# Mutating a minibinder against dimethyladenosine transferase

The target is dimethyladenosine transferase from Actinomycetota.

Target sequence: MSTPKQDRHVSTSRVIAAPAQEIFEVLADPAKHSIIDGSGSLVGAKGNPPRLFLGAKFGMKMSFHATMRNKVVEFEDGKQIGWRHIGQHVWRYELEPVDGGTKVTETFDWRPSPLPWLLEGQKVPAKNLGSMEKTLERLDTYVTTGNVPES

Starting binder, the first template: NKKEKKKRKKIALKLLAFLFDKAGKKDVDSPKEIRVYNLALLLILPYGTDASGEQLENFKDFKNSFSDDEKKEFKKLMKILKKKYKELLQ

This is the structural model for those sequences.
């Protein structure tokens, strides 16, 4: 049975063996987003602030040469960061200290989207869930080893 | 025809990039701007992101829900997008 459409959010989690603040600094650094991106589409952007904050605007340059312009709409230093663009769906990370490190949860939340049926009809949430799992794997590698993850 | 389809997709992607850049200069919390820019996105998204588009009926419904003020703003945006499209054809 498929998940009911009224949920309109999907999440994945990973325990990363690092302090929450160390992981948060990577998530709050827009220059690191292309390093950890699991979608394969994010190539980086110029002119962003060196560290995100509530209300910060930042660009994400995509492989098809569009720049997605985001605004940080959720921010609790060391604990939570979320952003959205004009499409209104929210990308969110939540950090919870646990035994062995930090439980990192990434959520794609399209409840605010004005076009939820478009996203669902194109199977975007399912595709994003796979990309999100890869992002958490890449974040883990980068934070715990310092190595740039392989594509 | 395949060469022309590839050219149209390339132009659509550039137009999508232009739309997102313009949208980034607007208040992303404005209900009018949200609806107007997402309607424009719906018109070009199937060609620019490899999304297959059976979106015509959804486009009509979304557009028909617009207030007169929203329709006026959408027409202004479409004039800008059409001008950009002509530039990209050259």
């Amino acid at each position: 049975m498929s998940t009911p459409k009224q949920d309109r959010h999907v999440s994945t989690s990973r325990v990363i063996a690092a302090p929450a603040q160390e992981i948060f600094e990577v998530l709050a650094d827009p220059a690191k987003h292309s390093i950890i991106d699991g979608s394969g589409s994010l190539v980086g952007a110029k002119g962003n602030p060196p560290r995100l904050f509530l209300g910060a605007k930042f660009g994400m340059k995509m492989s098809f040469h569009a720049t997605m312009r985001n605004k940080v709409v959720e921010f609790e230093d060391g604990k939570q960061i979320g952003w959205r663009h004009i499409g209104q769906h929210v990308w969110r990370y939540e950090l919870e200290p646990v035994d062995g490190g930090t439980k990192v949860t990434e959520t794609f939340d399209w409840r605010p989207s004005p076009l939820p049926w478009l996203l669902e009809g194109q199977k975007v949430p399912a595709k994003n869930l796979g990309s999100m799992e890869k992002t958490l794997e890449r974040l883990d590698t980068y934070v715990t080893t310092g190595n740039v993850p392989e594509s | 025809n395949k060469k022309e389809k590839k050219k149209r997709k390339k132009i659509a992607l550039k137009l999508l990039a232009f739309l997102f850049d313009k949208a980034g200069k607007k208040d992303v919390d404005s209900p009018k701007e949200i609806r107007v820019y997402n309607l424009a996105l719906l018109l070009i998204l199937p060609y620019g992101t490899d999304a297959s588009g059976e979106q015509l009926e959804n486009f009509k419904d979304f557009k028909n829900s617009f207030s007169d003020d929203e329709k006026k703003e959408f027409k202004k945006l479409m004039k800008i997008l059409k001008k950009k499209y002509k530039e990209l054809l050259q």

All structures and binding effects here are model predictions, and experiments might show otherwise.

## 1. I34H and F62N

How do I34H and F62N affect recognition of the target?

Predicted recognition suffers, so the template stays. Binder Ile34 rests against target Ile86 and Gln88, and binder Phe62 against target Leu115. The variant cannot be placed reliably, but two more polar side chains probably cover these greasy spots less well.

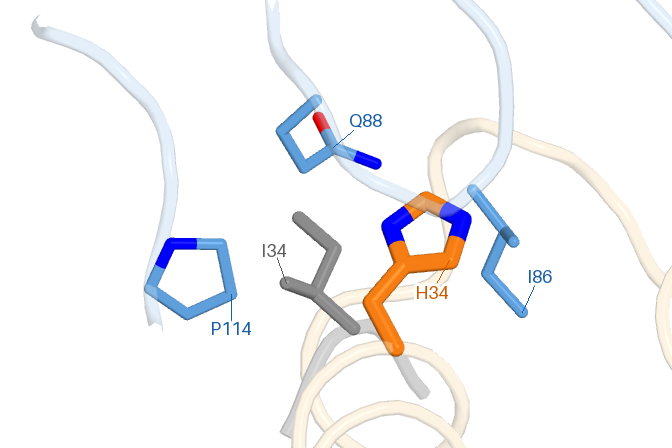
I34H beside target Ile86, Gln88 and Pro114, with the old side chain gray, the new one orange and target residues blue. Each close-up shows one of several predicted models, with close polar atoms joined by dashes; the discussion ignores those that don't recur across predictions.

## 2. L45V

Does L45V improve or worsen binding?

It improves predicted binding and enters the template. In the binder's second helix, Leu45 meets only target Leu118, whereas valine also touches Gln122. The shorter side chain may fit more closely against this target helix.

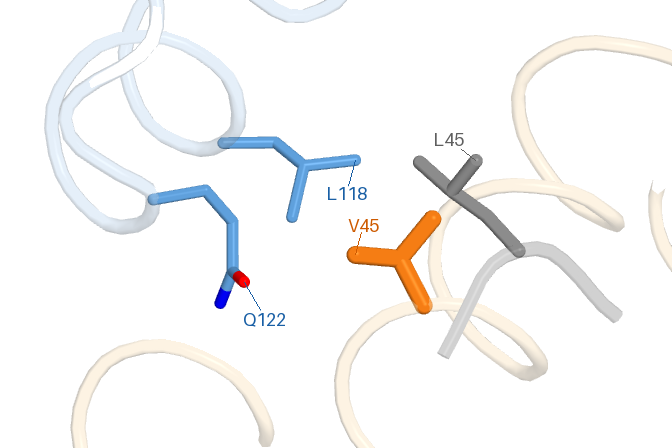
L45V with target Leu118 and Gln122.

## 3. D21Y and V45H

Would D21Y with V45H count as affinity-maturing?

No, predicted affinity erodes sharply, and neither is kept. Binder Asp21 touches target Ala66 and hydrogen-bonds to the Thr67 backbone, while binder Val45 meets target Leu118 and Gln122. No dependable complex emerges for the variant, whose rings may be too large for these sites.

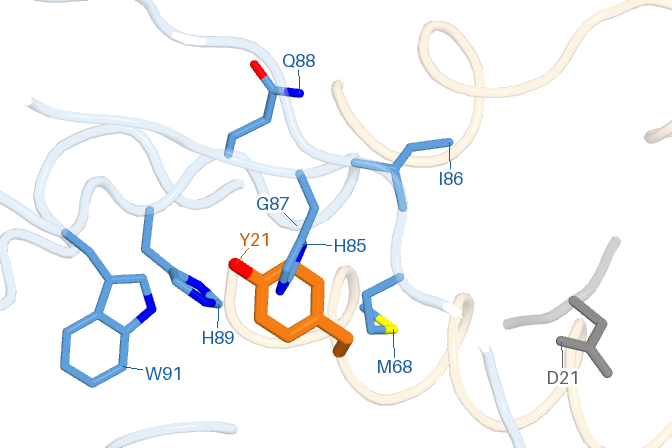
D21Y overlaid on the template's pose, near target Met68, His85, Ile86 and Gln88.

## 4. D21A and T49I

What do D21A and T49I do to recognition?

It suffers badly in the prediction, and the template is unchanged. Alanine cannot make binder Asp21's side-chain hydrogen bond to target Thr67, while binder Thr49, in a loop, only grazes target Gln122. Losing the bond is a plausible cause, but the variant's placement is uncertain and either mutation could be responsible.

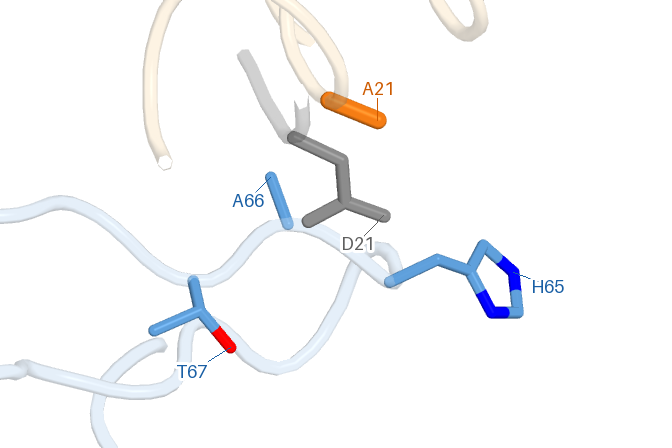
D21A with target His65, Ala66 and Thr67.

## 5. D21N and L42A

Can you tell me whether D21N with L42A improves or worsens binding?

The pair greatly worsens predicted binding and is dropped. Asparagine removes the binder's charge beside target Thr67, and alanine shortens a side chain that lay against target Leu115 and Leu118. Without a trustworthy model of the complex, the cause remains open.

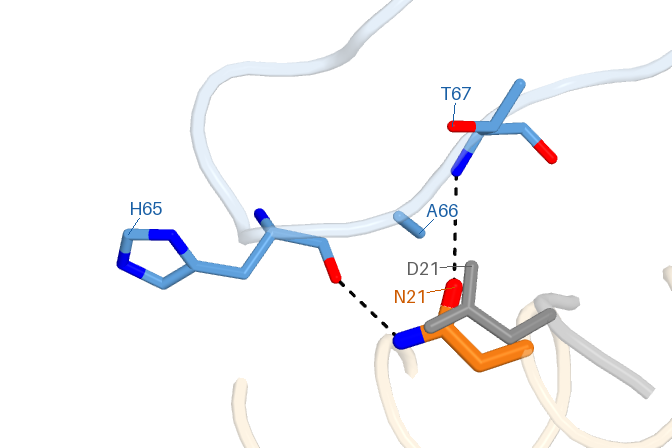
D21N with target His65, Ala66 and Thr67.

## 6. V28I and F62M

Would V28I and F62M mature affinity?

Yes, predicted affinity rises greatly, and both join the template. Binder loop residue Val28 touches target Lys71, His85 and Ile86 and makes a backbone hydrogen bond to Gln88. Isoleucine keeps only Ile86, which binder Phe20 now also reaches. In the binder's third helix, Met62 takes over phenylalanine's contact with target Leu115. These contacts do not explain so large a gain, and neither mutation can take sole credit.

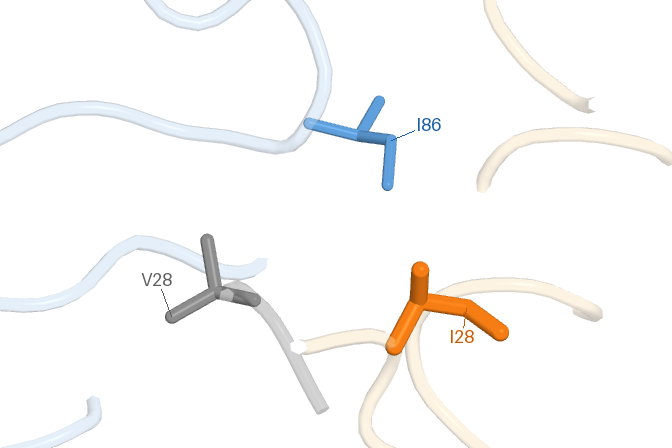
V28I beside target Ile86, with the earlier binder overlaid on the variant's pose.

## 7. A51L

Could you help me understand how A51L affects recognition?

Predicted recognition suffers severely, so alanine stays. Binder Ala51 just brushes target Gln122, and leucine finds no lasting partner. Binder Thr49 also loses its packing and hydrogen bond with target Gln122, and binder Gln55 leaves target Leu118. The extra bulk probably disturbs this binder loop.

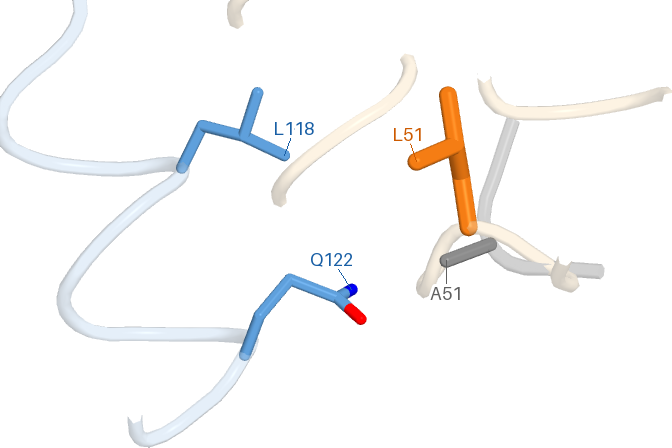
A51L with target Leu118 and Gln122.

## 8. I28F and L42F

Is binding better or worse with I28F and L42F?

It is predicted to be much worse, and both are discarded. Binder Phe28 extends beyond target Ile86 to Arg69, Asn70, Lys71 and His85, while binder Phe42 adds target Trp117 to Leu115 and Leu118. However, binder Pro46 and Gln55 lose target Leu118. The rings may gain neighbours at the expense of the surrounding fit.

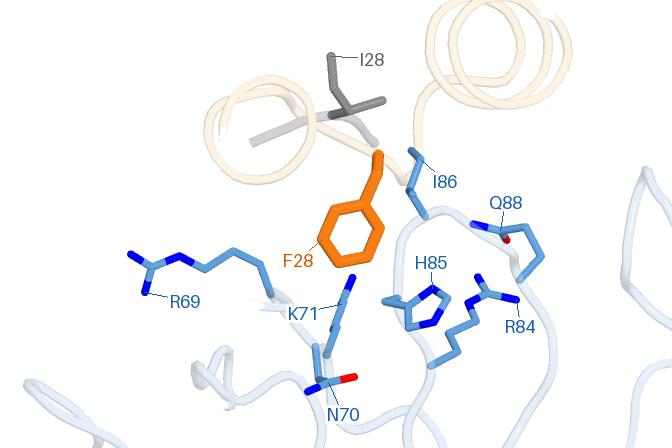
I28F with target Arg69, Asn70, Lys71, His85 and Ile86.

## 9. V45H and N58V

Are V45H and N58V an affinity-maturing pair?

No, computed affinity falls steeply, and the template stands. Binder Val45 sits against target Leu118 and Gln122, and binder Asn58 against target Trp117. The new contacts cannot be assigned with confidence. As in trial 3, histidine may fit poorly at position 45, though neither trial tests it alone.

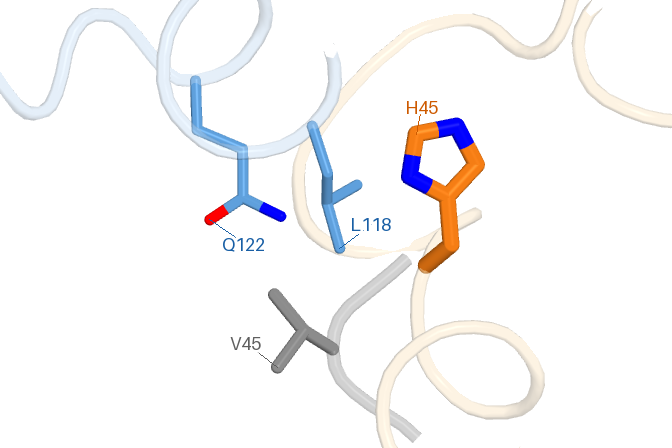
V45H with target Leu118 and Gln122.

## 10. I34P and S52T

How does recognition respond to I34P and S52T?

It suffers heavily in the model, and neither is retained. Binder residue 34 trades target Gln88 for Pro114, while residue 52 has no stable contact before or after. The binder shifts: its Ala17 and Phe20 lose target Ala66 and Ile86, respectively, and its Asp21 bonds differently to target Thr67. New contacts with target Phe64 and Arg69 do not compensate. Proline may distort the second helix.

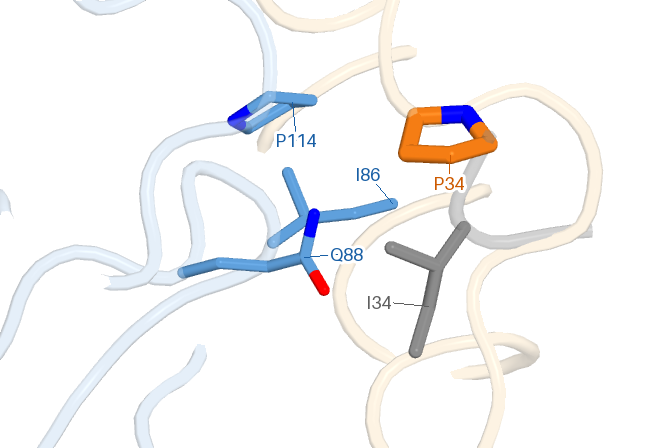
I34P with target Ile86, Gln88 and Pro114.

## 11. F20R and Y37R

Do F20R and Y37R improve or worsen binding?

They drastically worsen predicted binding and are left out. Binder Phe20 and Tyr37 both cover target Ile86, with Phe20 also reaching target Met68. The variant has no convincing bound arrangement, and charged arginines are probably poor substitutes for rings on this hydrophobic patch.

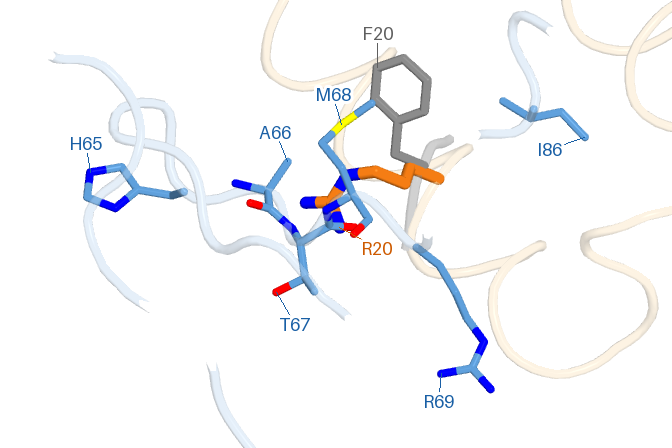
F20R overlaid on the template's pose, near target Met68, Arg69 and Ile86.

## 12. D21N and G24A

Would D21N with G24A be considered affinity-maturing?

Yes, predicted affinity matures, and the template takes both. Binder Asn21 hydrogen-bonds to the backbone of target His65 as well as Thr67, plausibly because an amide can both donate and accept. Binder Ala24 settles against target Arg69, which glycine only skimmed. D21N also appeared in trial 5, so its value may depend on the residues accompanying it.

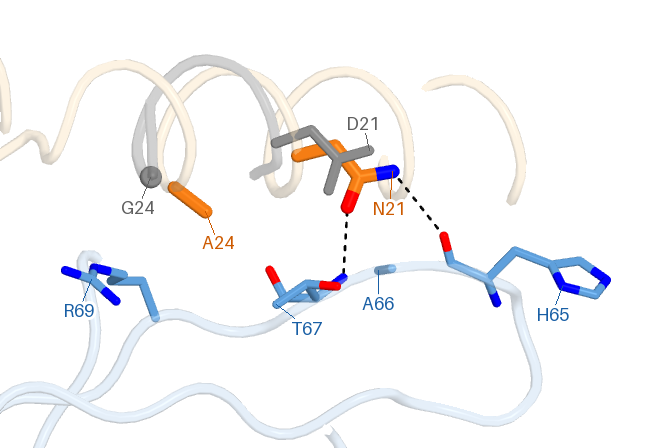
D21N and G24A with target His65, Ala66, Thr67 and Arg69.

## 13. I28V and P46L

What is the effect of I28V and P46L on recognition?

Predicted recognition looks essentially the same, so the template stays. Binder Val28 regains target Lys71, His85 and the Gln88 hydrogen bond, and binder Asp29 forms a salt bridge with target Arg84. Meanwhile, binder residues 46, 20 and 27 lose target Leu118, Ala66 and Lys57, respectively. The gains and losses may cancel.

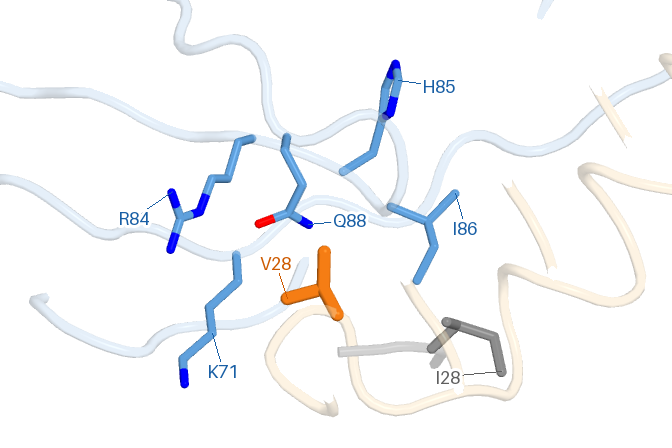
I28V near target Lys71, His85, Ile86 and Gln88, with the template overlaid on the variant's pose.

## 14. L42A and P46L

Do L42A and P46L help or hinder binding?

They improve predicted binding, and both are carried forward. Binder Ala42 keeps target Leu115 and Trp117 but gives up Leu118. That target residue also loses binder Gln55, and binder Leu46 meets it more faintly than proline did. The contacts do not explain the gain. Removing proline may steady the second helix, though P46L brought no net benefit in trial 13.

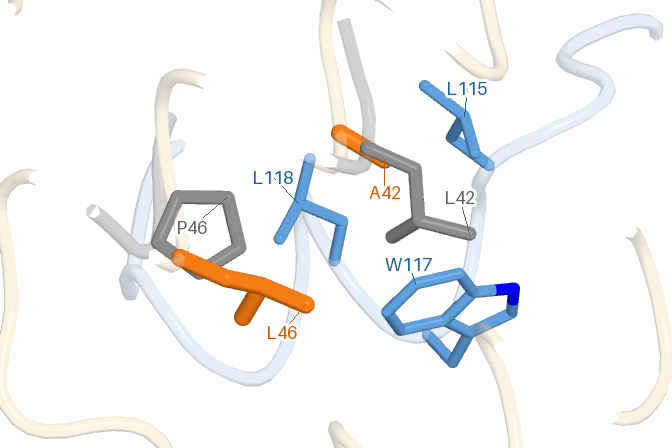
L42A and P46L with target Leu115, Trp117 and Leu118.

## 15. L13F

Is L13F an affinity-maturing mutation?

No, predicted affinity stays flat, and leucine remains. Either side chain reaches from the binder's first helix to target Phe64, suggesting that leucine already supplies enough hydrophobic surface.

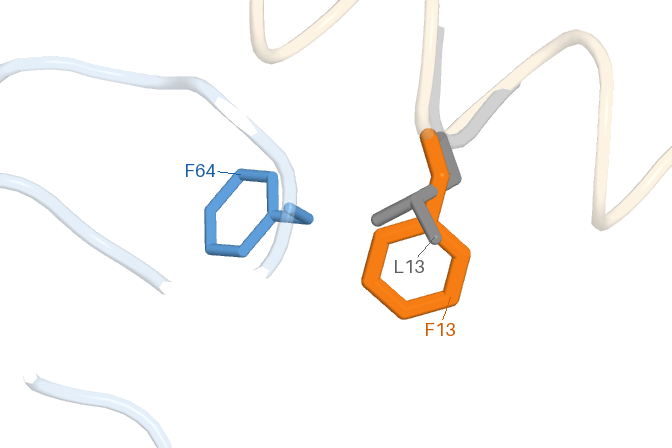
L13F with target Phe64.

## 16. D61K and M62F

How do D61K and M62F bear on recognition?

It looks essentially unchanged in the prediction, and neither is adopted. Binder residue 61 has no persistent target contact with either charge. Binder Phe62 keeps target Leu115 and adds Pro114, while binder Ala42 loses target Trp117, perhaps an even trade.

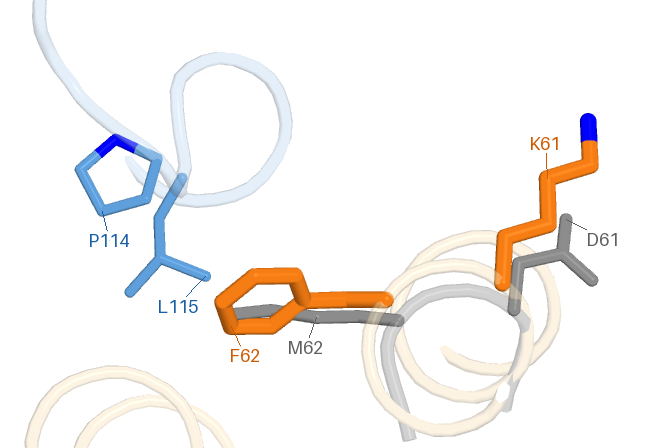
M62F and D61K with target Pro114 and Leu115.

## What does this target want from a binder?

The best design comes from trial 14 and carries D21N, G24A, V28I, L42A, L45V, P46L and F62M. It is predicted to bind far better than the start, with a confidently modelled interface.

Its sequence: NKKEKKKRKKIALKLLAFLFNKAAKKDIDSPKEIRVYNLALALIVLYGTDASGEQLENFKDMKNSFSDDEKKEFKKLMKILKKKYKELLQ

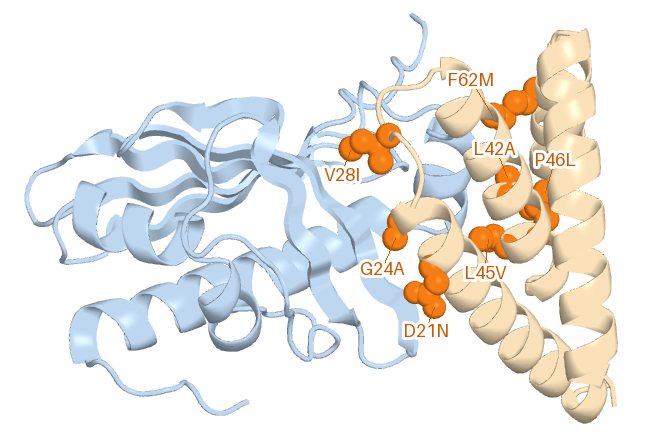
The final complex, with the target pale blue, the binder pale orange and side chains that differ from the start as orange spheres.

Along the binder's first helix, the predictions favor hydrophobic residues at 13, 17 and 20, facing target Phe64, Ala66 and Met68. They also favor Asn21, bonding to the target backbone, together with Ala24 against target Arg69.

Target Ile86 is covered by binder Ala23, Ile28 and Tyr37, and its backbone hydrogen-bonds to binder Asn38. Nearby, binder Ile34 meets target Gln88, and the binder's acidic Asp29 pairs with target Lys71 and Arg84.

Around target Leu115, Trp117 and Leu118, the predictions favor a compact valine at binder position 45, Ala42 combined with Leu46, and methionine or phenylalanine at 62. Binder Gln55 and Asn58 lie against target Trp117.

The clearest thing to avoid is leucine at binder position 51. Arginine at 20 and 37, alanine or tyrosine at 21, phenylalanine at 28 and 42, histidine or proline at 34, and histidine at 45 all accompany weaker predicted binding, though each is tested only alongside another mutation.